# Designing a minibinder for a bacterial ABM domain-containing protein

Target, a bacterial ABM domain-containing protein: MVGFEILVKIEPEKRAEFLQAFEMFKQIDRQNDSRIDLELFEEVQGPNTFLWMEHWDNGESLSSYYSNNKFISMMGAIEVLGQLIHKRSFKISKENEHA

Starting minibinder: GTIYRNLDTGELIYLISPDIYFPIYPDGSESDPIEITVLDPVNPKDYKPPEKAKKYGKALLDIIKKNPNKSIDDLIKEFEEYLKSQ

Modelled complex:
């Protein structure tokens, strides 16, 4: 299983716009057989800092998703509404392994 | 570590370190920790979206802003038509 996390800081006056855009983005792209989940979190002690996290079956599907115009559009919306703090692609190292 | 709240479910996750996180359930219980291995660390200063990203992002935001009374399904149709025309 692979995934990414995207941490962003949104300008306070643009919070409502960001949340509306992200909700629309989630509903546009909700049907993909290789995506396991898509979640948006907010940092409890840092308002308007959001963690966008997705888990995917495999790296090939995730790589294709990065070129998807819907994903690209949401990244572009973040650039307008705030700033990227970091983006990290990852694999799950030991989720299902025993000692 | 940093605590994050899921905006849909209200569930918390706790990032103990850059490579380990786990959910915290509403009753305060925790699941097994999730370990990750970073595959492609990107310095934020080095990450540049494609040039079309800003154009498409602005279009997404403009569709929402200009149509405050439309349903989300109608907004989705407009945006999908915009992307298809590109």
């Amino acid at each position: 299983m692979v995934g990414f996390e995207i941490l962003v800081k949104i300008e306070p006056e643009k919070r409502a716009e960001f949340l509306q855009a992200f909700e629309m983005f989630k509903q546009i792209d909700r049907q993909n057989d290789s995506r396991i989940d898509l979640e948006l979190f907010e940092e409890v002690q840092g308002p308007n800092t959001f963690l966008w996290m997705e888990h995917w079956d495999n790296g090939e599907s995730l790589s294709s998703y990065y070129s998807n115009n819907k994903f690209i559009s949401m990244m572009g919306a973040i650039e307008v509404l705030g700033q990227l703090i970091h983006k990290r692609s990852f694999k799950i190292s030991k989720e299902n392994e025993h000692a | 570590g940093t605590i994050y709240r899921n905006l849909d479910t209200g569930e918390l996750i706790y990032l103990i370190s850059p490579d380990i996180y786990f959910p915290i359930y509403p009753d305060g219980s925790e699941s097994d920790p999730i370990e990750i291995t970073v595959l492609d660390p990107v310095n934020p200063k080095d990450y540049k979206p494609p040039e079309k990203a800003k154009k498409y992002g602005k279009a997404l935001l403009d569709i929402i802003k200009k149509n405050p009374n439309k349903s989300i399904d109608d907004l989705i149709k407009e945006f999908e038509e915009y992307l298809k025309s590109q």

All structures and outcomes here were computed rather than measured, so every effect on binding is a prediction.

## The sheet face and the helical face

Trial 1 made the swap L15Y in the binder's second strand, where leucine had only grazed target L51. The design ranked higher, and Y15 was carried forward. The tyrosine packed against L51 and hydrogen-bonded to target E5, probably helping because it could serve both a nonpolar and an acidic neighbor. Elsewhere, binder K65 lost its salt bridge to target E17.

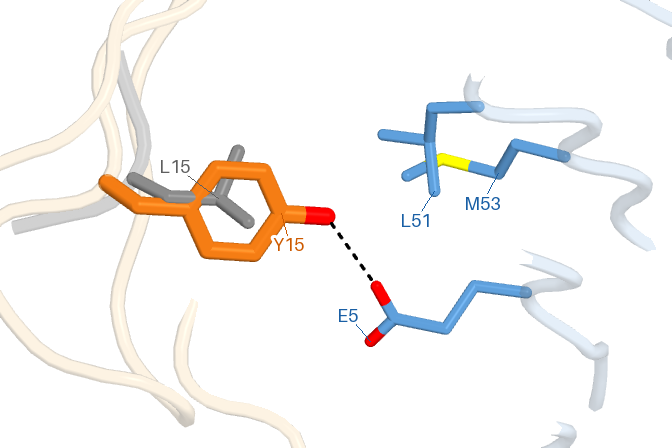
L15Y near target E5, L51 and M53, with the old side chain in gray, the new one in orange and target residues in blue. Only one of the repeated predictions is pictured each time, with dashes for its possible hydrogen bonds; the text goes by what most predictions agree on, which may be fewer bonds.

Trial 2 tested G57N in the binder's first helix, where glycine lay lightly against target S73, G76 and A77. It ranked far lower than the best design so far. Asparagine packed on G76 and A77 and hydrogen-bonded to the A77 backbone, but binder K52 and K54 lost their contacts with target I72 and V80. The added side chain probably disturbed a close fit between the helices.

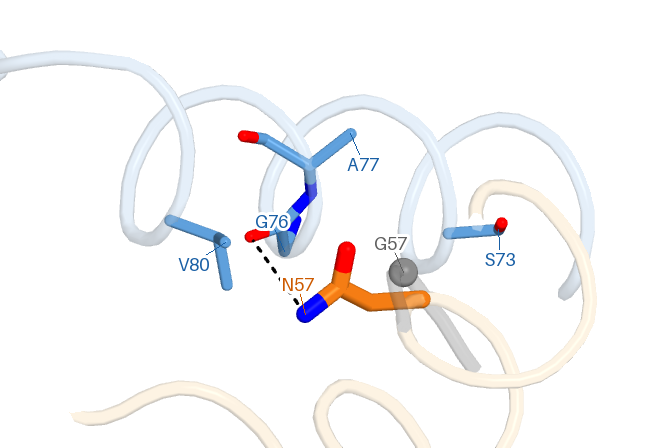
G57N beside target S73, G76, A77 and V80.

In trial 3, Y82W replaced a tyrosine in the binder's second helix that had no lasting target contact. The ranking held about level, and the swap was not kept. Tryptophan did not engage the target either.

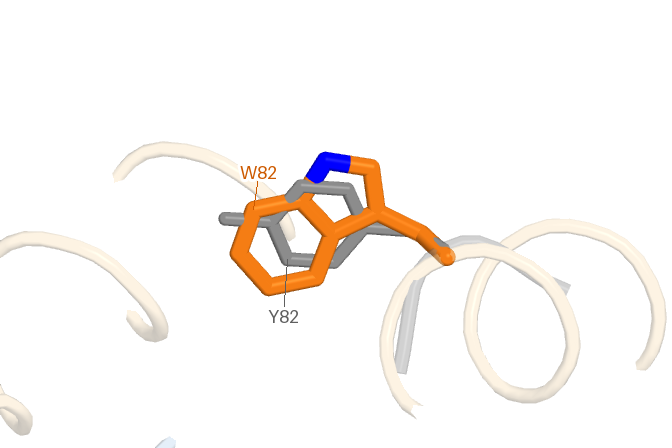
Y82W, with no target residue near enough to draw.

Trial 4 combined P18Y, A53E and Y56T. Binder P18 had made a backbone hydrogen bond to target R88, A53 had brushed I72, S73 and G76, and Y56 had packed on N69 and S73. Together the swaps ranked lower. Y18 kept the backbone bond, while T56 held only S73. E53 pressed against target I72, M75 and E79, putting like charges close together. Repulsion, crowding or the loss of the aromatic ring could each have contributed.

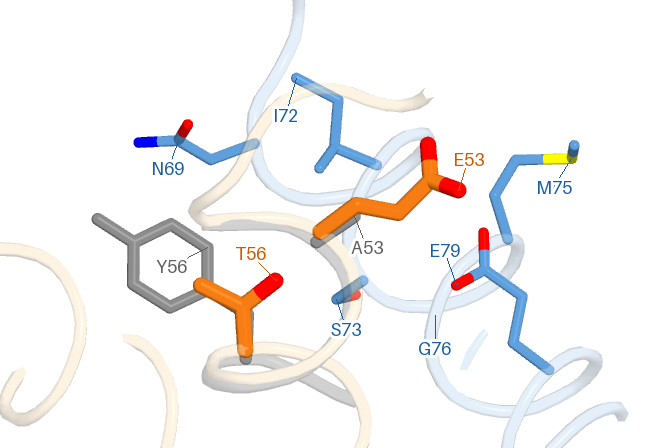
A53E and Y56T among target N69, I72, S73, M75, G76 and E79.

## The strand edge around target L40 to V44

Trial 5 brought together L7S, Y15D and D32M. Binder L7 had shared a backbone hydrogen bond with target L40 and packed on L40, E42 and F50. Y15 had engaged E5 and L51, and D32 had no steady partner. This design ranked lower. Serine still bonded to L40 but no longer reached E42 or F50, and neither D15 nor M32 held the target. Lost packing at positions 7 and 15 was a likely cause, though their shares could not be separated.

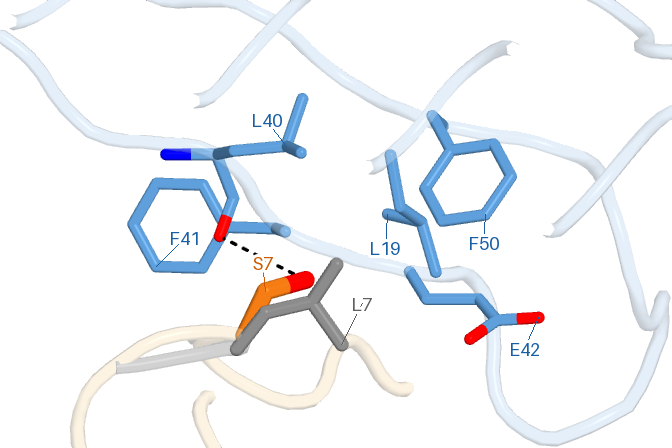
L7S near target L19, L40, F41, E42 and F50.

Trial 6 tried I3L in the binder's first strand, where isoleucine had packed on target V44 and hydrogen-bonded to it backbone to backbone. The rank was essentially unchanged, so I3 stayed. Leucine reproduced both interactions, suggesting that either side chain suited the site.

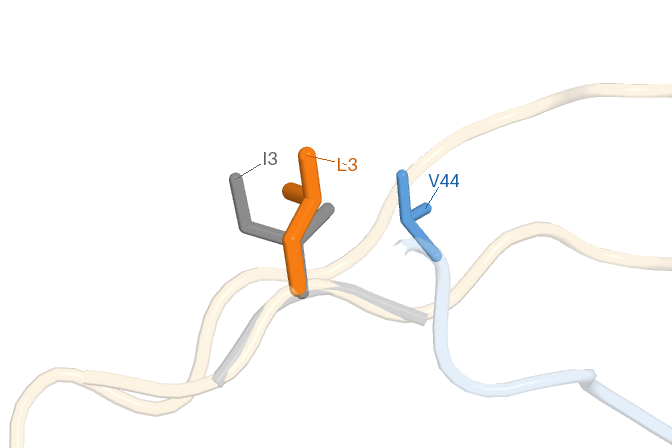
I3L next to target V44.

## The helical face and the strand around target S89

Trial 7 joined R5L, K54H and G57M. Binder R5 had paired with the backbone of target E42 and packed on V44, K54 had rested on V80, and G57 had skimmed S73, G76 and A77. The combination ranked far lower. L5 kept the backbone bond but lost V44, H54 stayed on V80, and M57 pushed against G76, A77 and V80. Binder L7 also let go of target L40 and E42. Bulk at position 57 was a plausible culprit given trial 2, but it was not isolated here.

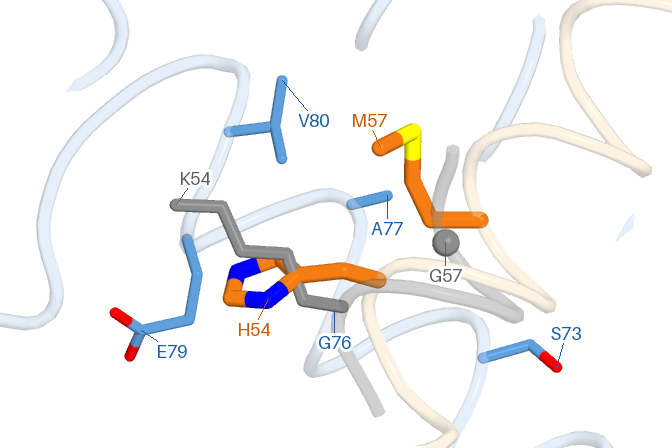
G57M and K54H facing target S73, G76, A77, E79 and V80.

The swaps in trial 8 were E35S, D40F and Y56F. Binder E35 had lightly touched target K91 and I92, D40 had hydrogen-bonded to S89, and Y56 had packed on N69 and S73. The result ranked lower. F56 preserved the packing, but S35 had no steady contact and F40 only grazed K91. Binder P18 and D19 also lost their hydrogen bond and salt bridge to target R88, so weaker polar anchoring on the sheet may have been responsible.

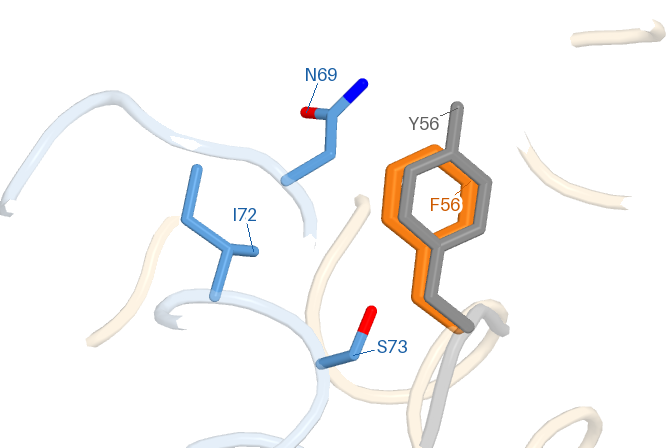
Y56F beside target N69, I72 and S73.

Trial 9 introduced V42T at the end of the binder's fourth strand, where valine had just reached target K87. It ranked about the same and was left behind. The similarly shaped threonine made only glancing contact with H86 and K87, apparently gaining little from its hydroxyl.

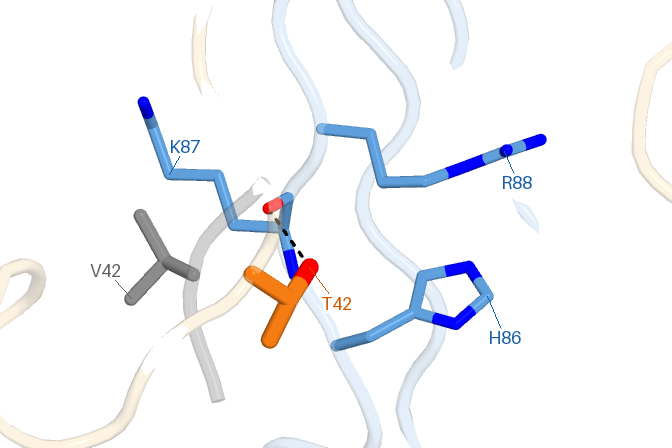
V42T near target H86, K87 and R88.

Trial 10 reversed a charge with E51K, at a binder loop position without a steady target partner. The ranking hardly moved, and E51 remained. Lysine found no partner either, which likely explained the indifference to charge.

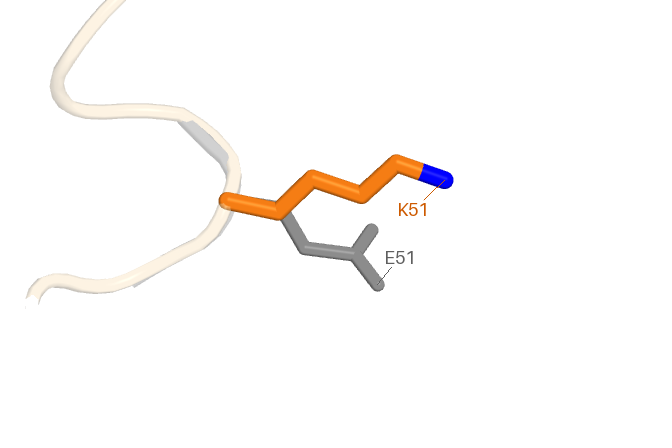
E51K, with no target residue close enough to show.

Trial 11 grouped I13L, D40M and G57Q. Binder I13 had packed on target F41, D40 had hydrogen-bonded to S89, and G57 had sat lightly against S73, G76 and A77. The design ranked far lower. L13 added contact with target M53, and M40 bonded to S89 through its backbone. Q57 packed on G76, A77 and V80, while binder K54 and K58 both lost V80. Crowding at position 57 again fitted the result, although the other swaps may have contributed.

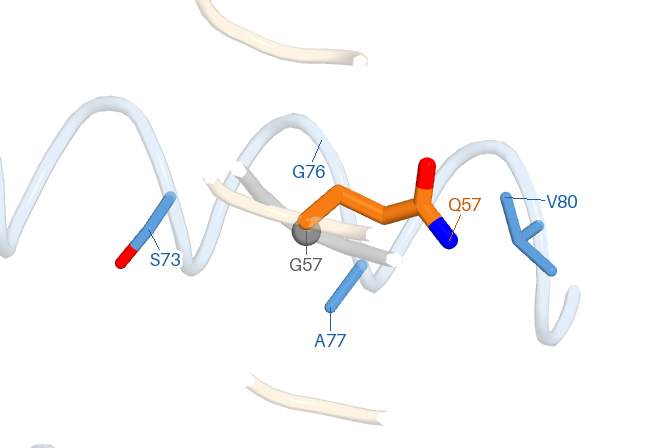
G57Q against target S73, G76, A77 and V80.

## The sheet around target F41

Trial 12 made L7Y, I13V and Y21M. Binder L7 had packed on target L40, E42 and F50, I13 had touched F41, and Y21 had packed on M53 and hydrogen-bonded to H55. This set ranked far lower. Y7 kept its backbone bond to L40 but packed on L19 and L40, leaving E42 and F50. V13 retained F41, and M21 lay on F41 and M53 with no hydroxyl to offer H55. The binder's links to target R88 from P18 and D19 also disappeared. These losses probably added up, but no single swap could be blamed.

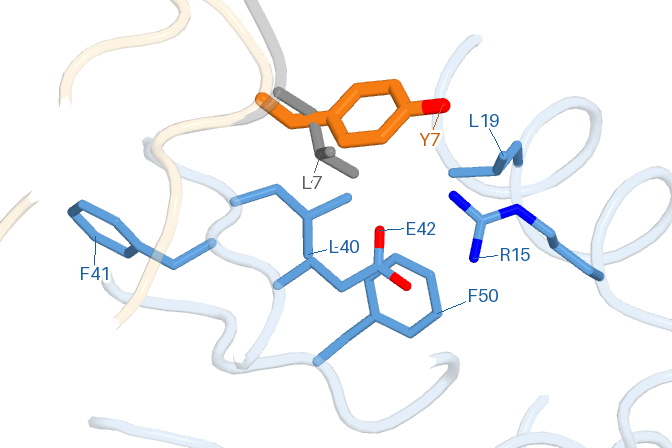
L7Y near target R15, L19, L40, F41, E42 and F50.

## The helix around target G76 and the flanking strands

Trial 13 tested A53L alone, replacing a binder alanine that had only brushed target I72, S73 and G76. It ranked far lower. Leucine packed on I72, M75, G76 and E79, while binder P50 lost target I72 and Y47 lost target K87. Since glutamate here had also been part of a lower-ranked design, the likely problem was size rather than charge alone.

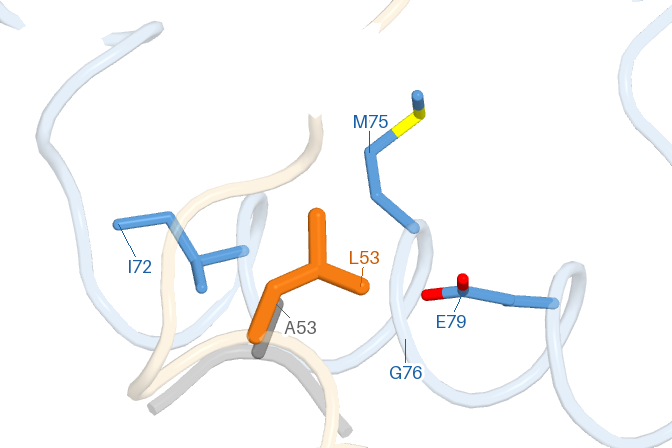
A53L among target I72, M75, G76 and E79.

Trial 14 combined T37S, Y56Q and G57A. Binder T37 had paired with the backbone of target K91, Y56 had packed on N69 and S73, and G57 had skimmed S73, G76 and A77. These swaps ranked far lower. S37 kept the backbone bond, Q56 traded packing for a hydrogen bond to S73, and A57 pressed on G76 and A77. Binder L61 lost target A77, and F79 lost target M24. Even a methyl group may have been too much at position 57, though removing the ring at 56 could also have mattered.

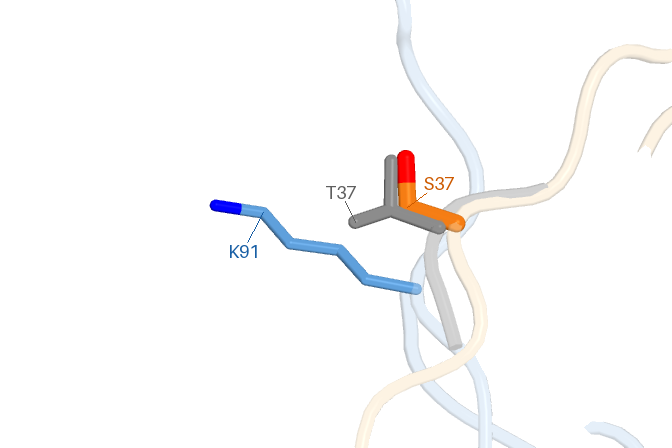
T37S beside target K91.

Trial 15 put I3L together with P41K and N43S. Binder I3 had packed on and paired with target V44, while P41 and N43 had no steady contacts. The design ranked higher, and all three swaps were carried forward. L3 behaved as before, K41 packed on target H86 and R88, and S43 grazed I85. Binder D40 gained a backbone hydrogen bond with target S89. Removing proline may have let the strand pair more fully. Because I3L alone had been neutral, the gain probably came from P41K, N43S or both.

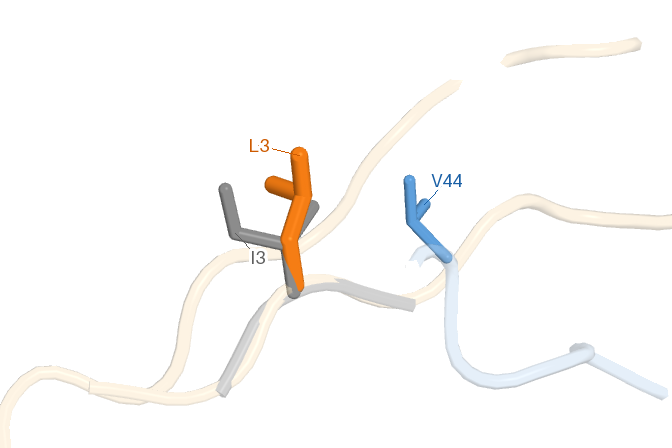
I3L alongside target V44.

Trial 16 made L61M in the binder's first helix, where leucine had packed on target A77, V80 and L81. It ranked level with the best design so far and was not adopted. Methionine kept those contacts and added E17 and A21, but binder P50, K58 and F79 lost target I72, V80 and M24, respectively. The gains and losses may have canceled.

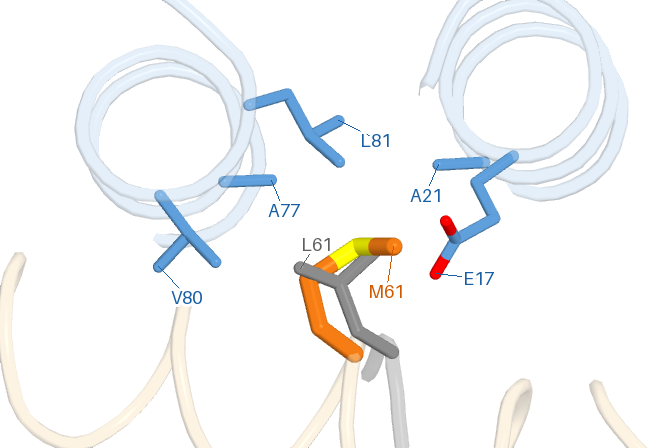
L61M among target E17, A21, A77, V80 and L81.

## What this target wants from a binder

The best design overall came from trial 15 and carried I3L, L15Y, P41K and N43S. It ranked far higher than the start, and its interface was predicted with confidence.

Final minibinder: GTLYRNLDTGELIYYISPDIYFPIYPDGSESDPIEITVLDKVSPKDYKPPEKAKKYGKALLDIIKKNPNKSIDDLIKEFEEYLKSQ

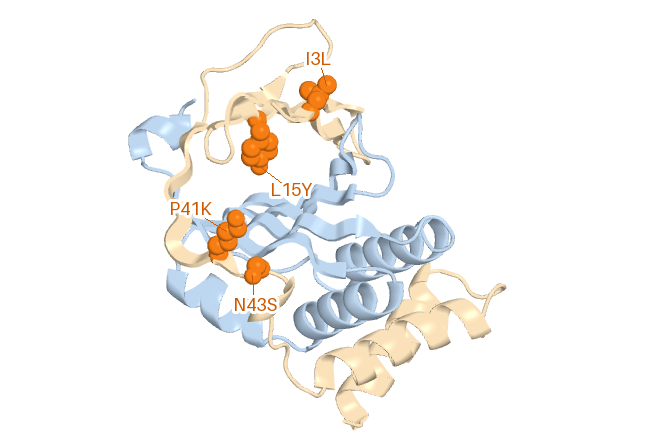
The final complex, with the target in pale blue, the binder in pale orange and side chains changed from the start as orange spheres.

The predictions favored backbone pairing along two target strands, with binder residues 3 to 7 against L40 to V44 and residues 37 to 42 against K87 to K91. Position 3 accepted isoleucine or leucine. Leucine at 7 and lysine in place of proline at 41 belonged to the best design, though neither was tested alone. Across the sheet, the clearest gain was tyrosine at 15, which reached target E5 and L51. Binder Y21 on target M53 and H55, and binder D19 on target R88, also appeared worth preserving.

On the helical face, the models placed nonpolar binder residues L60, I64, I72, L75, I76 and F79 around target M24, and accepted leucine or methionine at 61 against A77, V80 and L81. Binder Y56 covered target N69 and S73, and was only ever replaced alongside other swaps. Above all, the predictions favored glycine at 57 and alanine at 53, and disfavored added bulk near target G76. Every design that enlarged either residue ranked lower, even though the new side chain touched more of the target.